# Nanobody design against an Arthrobacter helicase-associated domain-containing protein

Target sequence: MVDEATRTRARRADLSWKRHLEDLAAFHAHYGRTPSSIRPVNAGEERLARWWHRQLVAAGRQLLTAEQACLLDNLFSPNAMDDLAAC

Starting nanobody, numbered sequentially along the chain: QVQLVESGGGLVQAGGSLRLSCAASGSIFIILAAGWYRQAPGKERELVAAISLTGRINYADSVKGRFTISRDNAKNTVYLQMNSLKPEDTAVYYCNFAVIVEDGVGDRIGDYWGKGTPVTVSS

Computed backbone of the complex, before any changes:
């Protein structure tokens, strides 16, 4: 049985994940690249890069939710992802 | 710079099987998505199968149940297992990768195509 505090944390985590995805999309739209920790333009890029790389690891280990996997797949893929179903 | 090399094509009798491979070389961090496309003479290129970073897969209706796409991230390679081949599968098959490339200044997204591998299915 899951209590209210646990449900609240789950909702906050989901909103945080989606906010990071929006930040990633905006970063890519602005810079034409993915964020990197090697030569970041600022600390914000460095933090986003660490989040992004964690998502890549999670994706390869099939640890993302179905919704997260779909949102991530639709973000960057030019040709092959255009042929995937919409979320 | 990234190069894609297809292999595994050739001539096969109807009902037979082939396994196509597409291997990427160069400074690839990860394959975001990959697909196999085919083009028969006089026809437009069409999707055969696509697979995403997260393992989501799409097949063309004409190949569902006969073809299987898979990926091996450690080898930067994507496969197409083609079973129960038909003469209408005859085409040049192309792989396409959307990848993140490590170039020393940052991670960039690239879109690369192989040169194609011919597949002929005789009746």
């Amino acid at each position: 049985m899951v209590d209210e505090a646990t449900r609240t944390r789950a909702r906050r985590a989901d909103l945080s994940w989606k906010r990071h995805l929006e930040d990633l999309a905006a970063f890519h739209a602005h810079y034409g690249r993915t964020p990197s920790s090697i030569r970041p333009v600022n600390a914000g890029e460095e933090r986003l890069a660490r989040w992004w790389h964690r998502q890549l690891v999670a994706a390869g280990r099939q640890l993302l939710t179905a919704e997260q996997a779909c949102l991530l797949d639709n973000l960057f893929s030019p040709n092959a992802m255009d042929d995937l179903a919409a979320c | 710079q990234v190069q894609l090399v297809e292999s595994g094509g050739g001539l096969v009798q109807a009902g037979g099987s082939l396994r196509l491979s597409c291997a990427a070389s160069g400074s690839i961090f990860i394959i975001l998505a990959a697909g196999w496309y085919r083009q028969a003479p006089g026809k437009e290129r069409e999707l055969v199968a696509a697979i995403s970073l997260t393992g989501r897969i799409n097949y063309a209706d004409s190949v569902k149940g006969r073809f299987t796409i898979s990926r091996d991230n450690a080898k930067n390679t994507v496969y197409l297992q083609m079973n129960s081949l038909k003469p209408e599968d005859t085409a040049v098959y192309y792989c396409n990768f959307a990848v993140i490339v490590e170039d020393g200044v940052g991670d960039r997204i690239g879109d690369y195509w192989g040169k194609g591998t011919p597949v002929t299915v005789s009746s």

All structures and outcomes here are computed predictions, and none was tested experimentally.

Step 1. The edit p.Thr54Val yielded a binder predicted to grip the target less firmly than the starting design. In CDR2, Thr54 had rested against the target's Ala69 and Asp73 and hydrogen-bonded to Asp73. Valine, similar in size but without a hydroxyl, touched the target's Ala59 and Ala69 and lost Asp73. Despite some shifts in packing elsewhere, the missing hydrogen bond was the likeliest cause. Thr54 was kept.

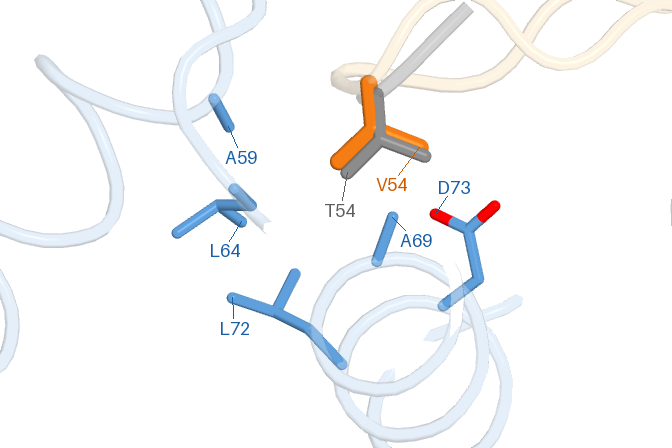
The p.Thr54Val edit near target Ala59, Ala69 and Asp73, with the old side chain gray, the new one orange and target residues blue. Each close-up shows one of several predicted models, with close polar atoms joined by dashes; the text follows the consensus of the predictions, so the two can differ.

Step 2. Modelled in complex with the target, the p.Gly106Val variant seemed to bind about as well as the starting design. Gly106 in CDR3 had only grazed the target's Ser36, whereas valine lay against the target's Arg33. There was evidently room for a side chain, but this nonpolar contact seemed to add little, and the edit was not retained.

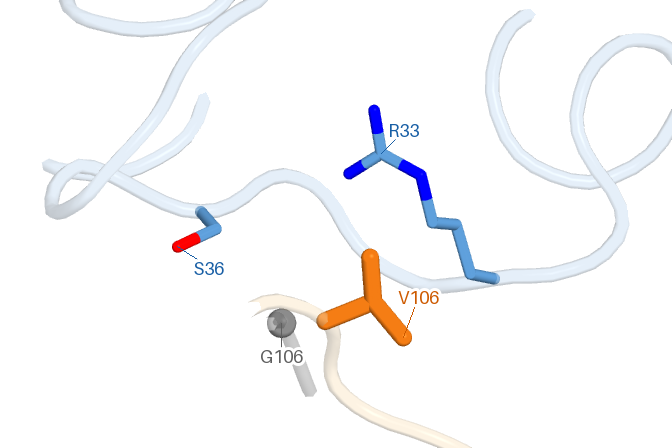
The p.Gly106Val edit beside target Arg33 and Ser36.

Step 3. With p.Leu32Ile, p.Ala34Asp and p.Arg56Tyr together, interaction with the target was predicted to be strongly disfavoured, and the starting design stayed. In CDR1, Leu32 had leaned on the target's Trp52 and Phe76, while Ala34 had skimmed its Ala80. Arg56 in CDR2 had formed a salt bridge with the target's Asp73, a hydrogen bond to its Ala85 backbone and a contact with its Cys70. The variant could not be placed reliably on the target. Losing the salt bridge was a plausible cause, but the edits could not be separated.

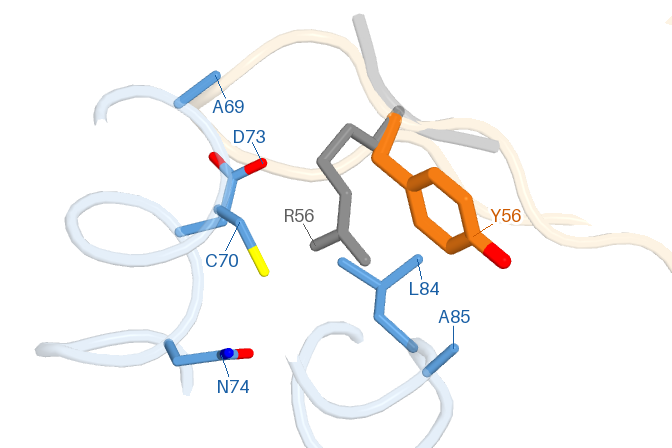
The p.Arg56Tyr edit, laid onto the earlier design's pose, near target Cys70, Asp73 and Ala85.

Step 4. The computed outcome of p.Ser52Arg was a gain in binding over the starting design. Ser52 in CDR2 had hydrogen-bonded to the target's Asp73 and touched its Met81. Arginine stayed against Asp73 and hydrogen-bonded to that residue's backbone and to the target's Asn74. The binder's Leu53 also gained a contact with target Leu72 and a backbone hydrogen bond to Asp73, although a few contacts elsewhere lapsed, including those with target Trp52 and Asp83. The long hydrogen-bond donor probably seated CDR2 better along this helix, and the variant became the best design so far.

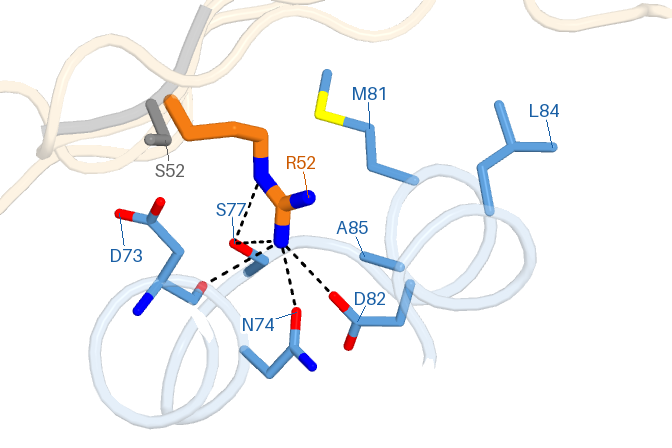
The p.Ser52Arg edit among target Asp73, Asn74, Ser77 and Met81.

Step 5. Combining p.Leu32Arg, p.Thr54Ile and p.Tyr59Leu yielded a binder expected to hold the target far less firmly than the best design so far, and all were dropped. The binder's Leu32 had sat against target Phe76, Thr54 had hydrogen-bonded to target Asp73, and Tyr59 in CDR2 had made no lasting contact. No dependable binding position emerged. Putting a charge beside an aromatic patch and removing the threonine hydroxyl could each have contributed.

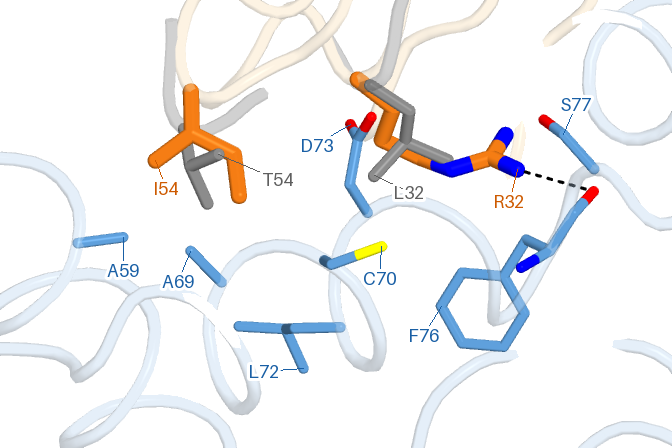
The p.Thr54Ile and p.Leu32Arg edits near target Ala69, Asp73 and Phe76.

Step 6. The p.Thr54Val variant, now modelled with Arg52 present, appeared to be a much weaker binder than the best design so far. Here Thr54 had touched the target's Ala59 and Ala69 and bonded to its Asp73 through both side chain and backbone. With valine, the complex had no well-defined arrangement. The penalty was larger than in step 1, again suggesting that the hydroxyl mattered, and Thr54 stayed.

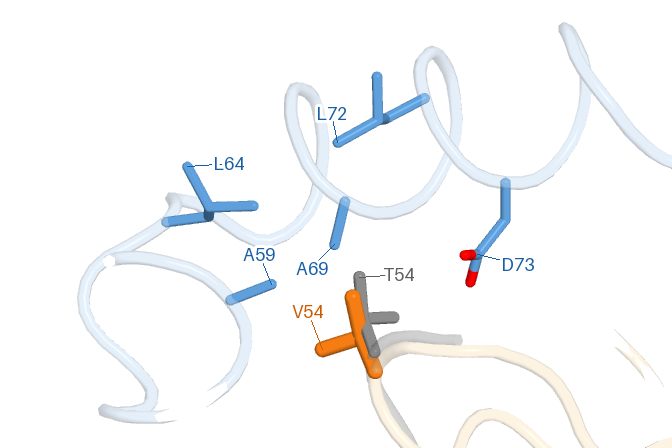
The p.Thr54Val edit near target Ala59, Ala69, Leu72 and Asp73.

Step 7. Under p.Phe29Tyr, p.Arg52Asn and p.Asp107Ser, the predicted interaction was heavily disfavoured relative to the best design so far. Phe29 in CDR1 no longer had a steady partner, but Arg52 had bonded to the target's Asp73 and Asn74, and Asp107 in CDR3 had paired backbone to backbone with its Thr34. The variant's placement was uncertain. Asparagine may have been too short to replace arginine, though the other edits could have shared the blame. None was kept.

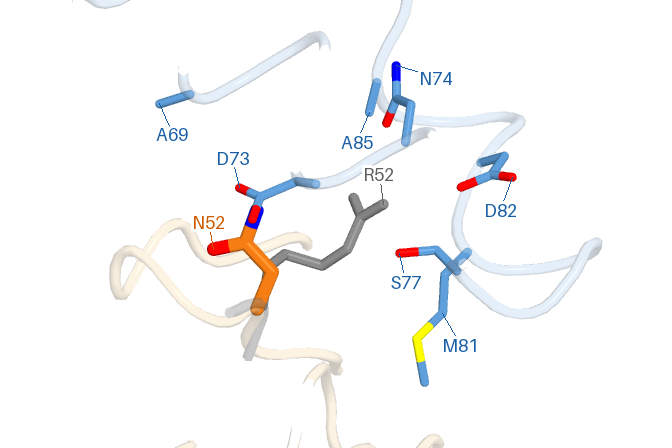
The p.Arg52Asn edit, laid onto the earlier design's pose, near target Asp73, Asn74 and Ser77.

Step 8. The predicted outcome of p.Gly104Pro was no real change in binding from the best design so far. Neither glycine nor proline at this CDR3 position made lasting contact with the target. The binder's Arg52 lost its hydrogen bond to the target's Asp73 backbone, at no apparent cost. The loop seemed to tolerate a stiffer residue without benefiting, so Gly104 remained.

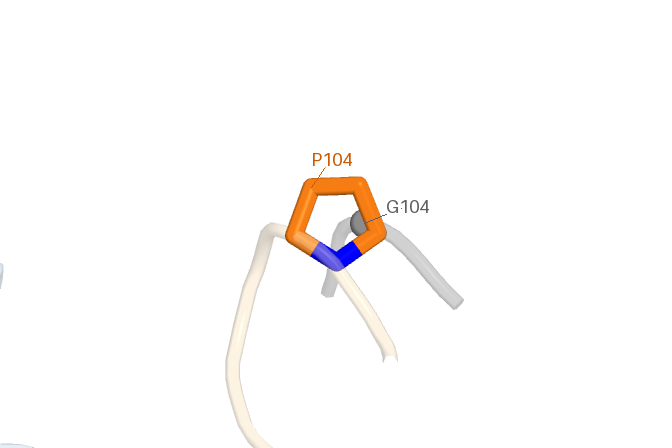
The p.Gly104Pro edit, with no target residue close enough to be drawn.

Step 9. On its own, p.Arg56Tyr yielded a binder predicted to grip much less firmly than the best design so far. Arg56 had lain along the target's Ala69 and Cys70 and formed a salt bridge with its Asp73. Tyrosine lost these interactions and only brushed Asp73. A neutral, rigid ring apparently could not replace a flexible, positively charged side chain, and this edit may have been enough to explain step 3. Arg56 was kept.

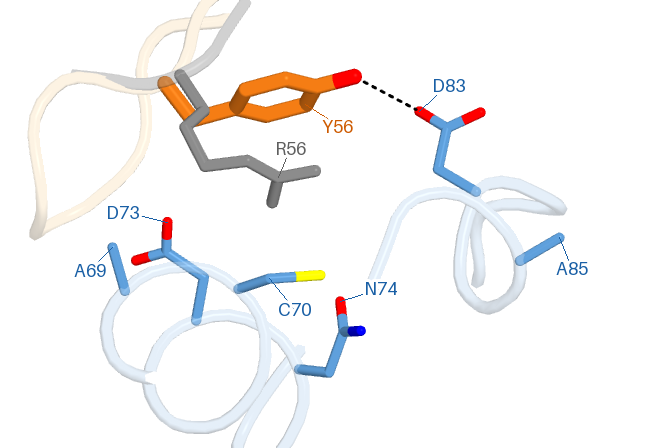
The p.Arg56Tyr edit beside target Ala69, Cys70 and Asp73.

Step 10. The modelled p.Arg52Ile variant seemed a far weaker binder than the best design so far and was discarded. Arginine's hydrogen bonds to the target's Asp73 backbone and Asn74 were beyond an isoleucine side chain, and no convincing complex formed. Since both serine and arginine had donated hydrogen bonds here, a branched, nonpolar residue probably suited this polar surface poorly.

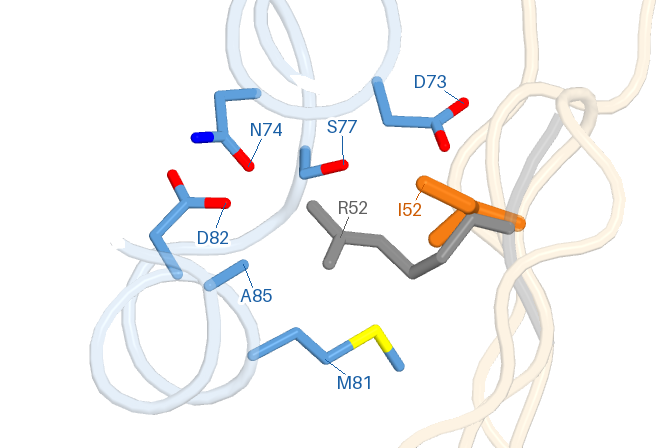
The p.Arg52Ile edit, laid onto the earlier design's pose, near target Asp73, Asn74 and Met81.

Step 11. With p.Arg52Leu, p.Arg56Phe and p.Asp111Tyr, interaction was expected to be strongly disfavoured, leaving the best design so far unchanged. Both arginines had engaged the target's Asp73, while Asp111 in CDR3 had been at the fringe of its Pro78. The variant had no reliable position on the target. Nonpolar residues around an acidic side chain were a likely cause, consistent with steps 9 and 10, though no edit was isolated.

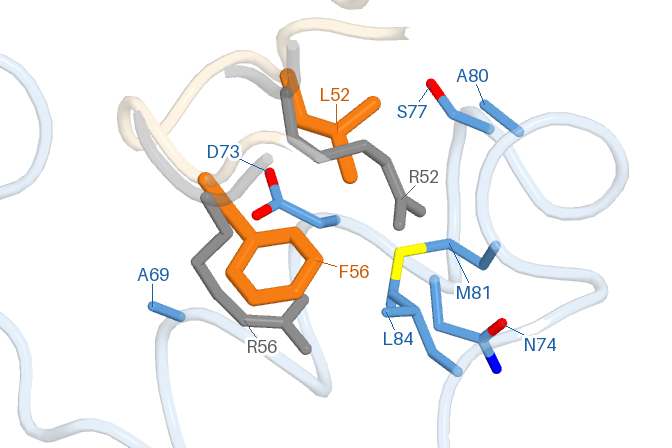
The p.Arg52Leu and p.Arg56Phe edits around target Ala69, Asp73 and Asn74.

Step 12. The computed outcome of p.Arg52Ser, p.Arg56Ser and p.Asp107Leu was a large loss of binding against the best design so far, and none was carried forward. The edits replaced both arginines facing the target's Asp73 and the aspartate paired with its Thr34 backbone, and the binding arrangement became uncertain. Ser52 had been compatible with binding in the starting model, so reverting it was unlikely to be the whole explanation.

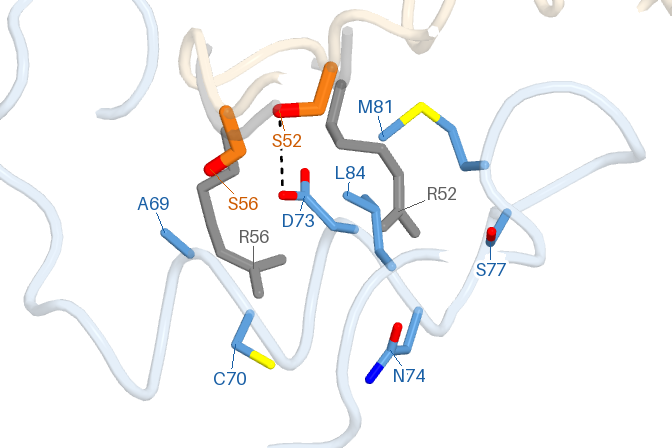
The p.Arg52Ser and p.Arg56Ser edits near target Cys70, Asp73 and Asn74.

Step 13. Together, p.Gly35Trp, p.Arg52Met and p.Ile109Trp yielded a binder predicted to hold on far less firmly than the best design so far. Gly35 in CDR1 had grazed the target's Met81, Arg52 had bonded to its Asp73 and Asn74, and Ile109 in CDR3 had nestled against its His28 and Phe76. No trustworthy complex resulted. The tryptophans may have crowded the interface, and methionine lacked arginine's hydrogen-bond donors, but their shares were unknown. All were dropped.

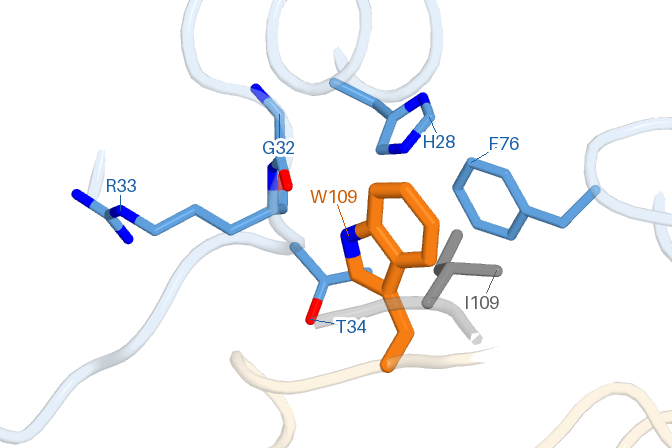
The p.Ile109Trp edit, laid onto the earlier design's pose, near target His28, Thr34 and Phe76.

Step 14. The p.Glu102Asp variant, modelled with the target, appeared to be a stronger binder and became the best design so far. Neither side chain at this CDR3 position made steady contact, so the effect seemed indirect. The binder's Asp107 gained a salt bridge with target Arg33 and its Arg52 reached target Met81, while Ile109 lost target His28. The shorter side chain may have shifted the loop, although the contacts did not show how.

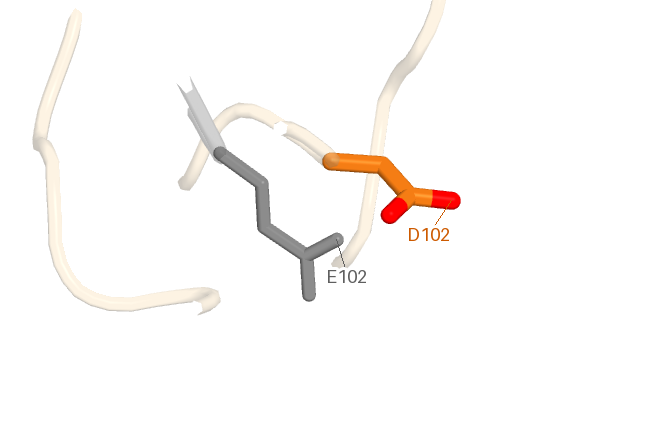
The p.Glu102Asp edit, with no target residue close enough to be drawn.

Step 15. Under p.Asp107Leu, the predicted interaction was strongly disfavoured compared with the best design so far. Asp107 had formed a salt bridge with the target's Arg33, hydrogen-bonded to its Thr34 through the backbone and touched its Ser36. Leucine made only glancing contact with Arg33 and Thr34, and the binder's Ile109 traded target Thr34 for His28. The aspartate probably helped hold CDR3 where the backbones could pair, and it was kept.

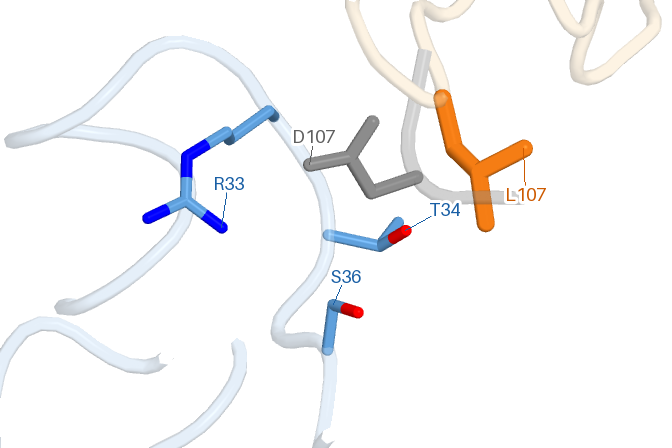
The p.Asp107Leu edit beside target Arg33, Thr34 and Ser36.

Step 16. The predicted outcome of p.Phe29Tyr, p.Ile57Leu and p.Ala98Arg was a gain in binding over the best design so far, and all were retained. None of the original residues had been in steady contact. Tyr29 now brushed the target's His53 and Leu56, while Leu57 in CDR2 still had no regular partner. Arg98 in CDR3 hydrogen-bonded to the backbone of the target's Phe76 and Ser77 and lay against its Pro78. Backbone carbonyls at a helix end are good partners for arginine, making this a plausible source of the gain, but the edit was never tested alone.

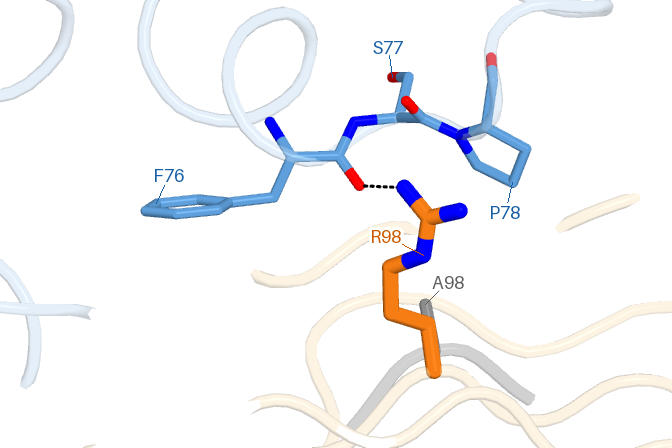
The p.Ala98Arg edit beside target Phe76, Ser77 and Pro78.

The best design overall carried p.Phe29Tyr, p.Ser52Arg, p.Ile57Leu, p.Ala98Arg and p.Glu102Asp. It was predicted to bind far better than the starting design, with a confidently modelled interface.

Final sequence: QVQLVESGGGLVQAGGSLRLSCAASGSIYIILAAGWYRQAPGKERELVAAIRLTGRLNYADSVKGRFTISRDNAKNTVYLQMNSLKPEDTAVYYCNFRVIVDDGVGDRIGDYWGKGTPVTVSS

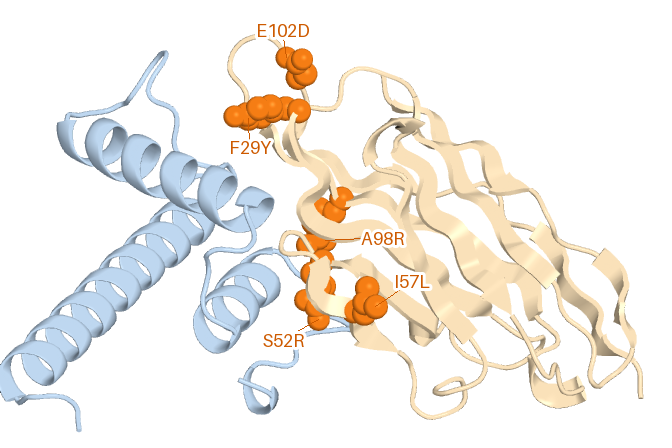
The whole final complex, with the target pale blue, the binder pale orange and side chains that differ from the start as orange spheres.

The predictions favoured a binder built around the target's Asp73, with a hydroxyl from Thr54, a salt bridge from Arg56 and a backbone hydrogen bond from Leu53. They also favoured the long, polar Arg52, which in the final model lay against target Asp73 and Met81, hydrogen-bonded to Ser77 and formed a salt bridge with Asp83. In CDR3, they favoured an acidic residue at 107 facing the target's Arg33 and Thr34, supported indirectly by Asp102, and possibly arginine at 98 for the backbone of target Phe76 and Ser77. Aliphatic side chains supplied the surrounding contacts, with the binder's Ile30 and Leu53 on target Leu56 and its Leu32 and Ile109 on target Phe76. The clearest things to avoid were nonpolar replacements at binder positions 52, 54 and 107 and an aromatic ring at 56, while valine at 106 and proline at 104 offered no predicted benefit.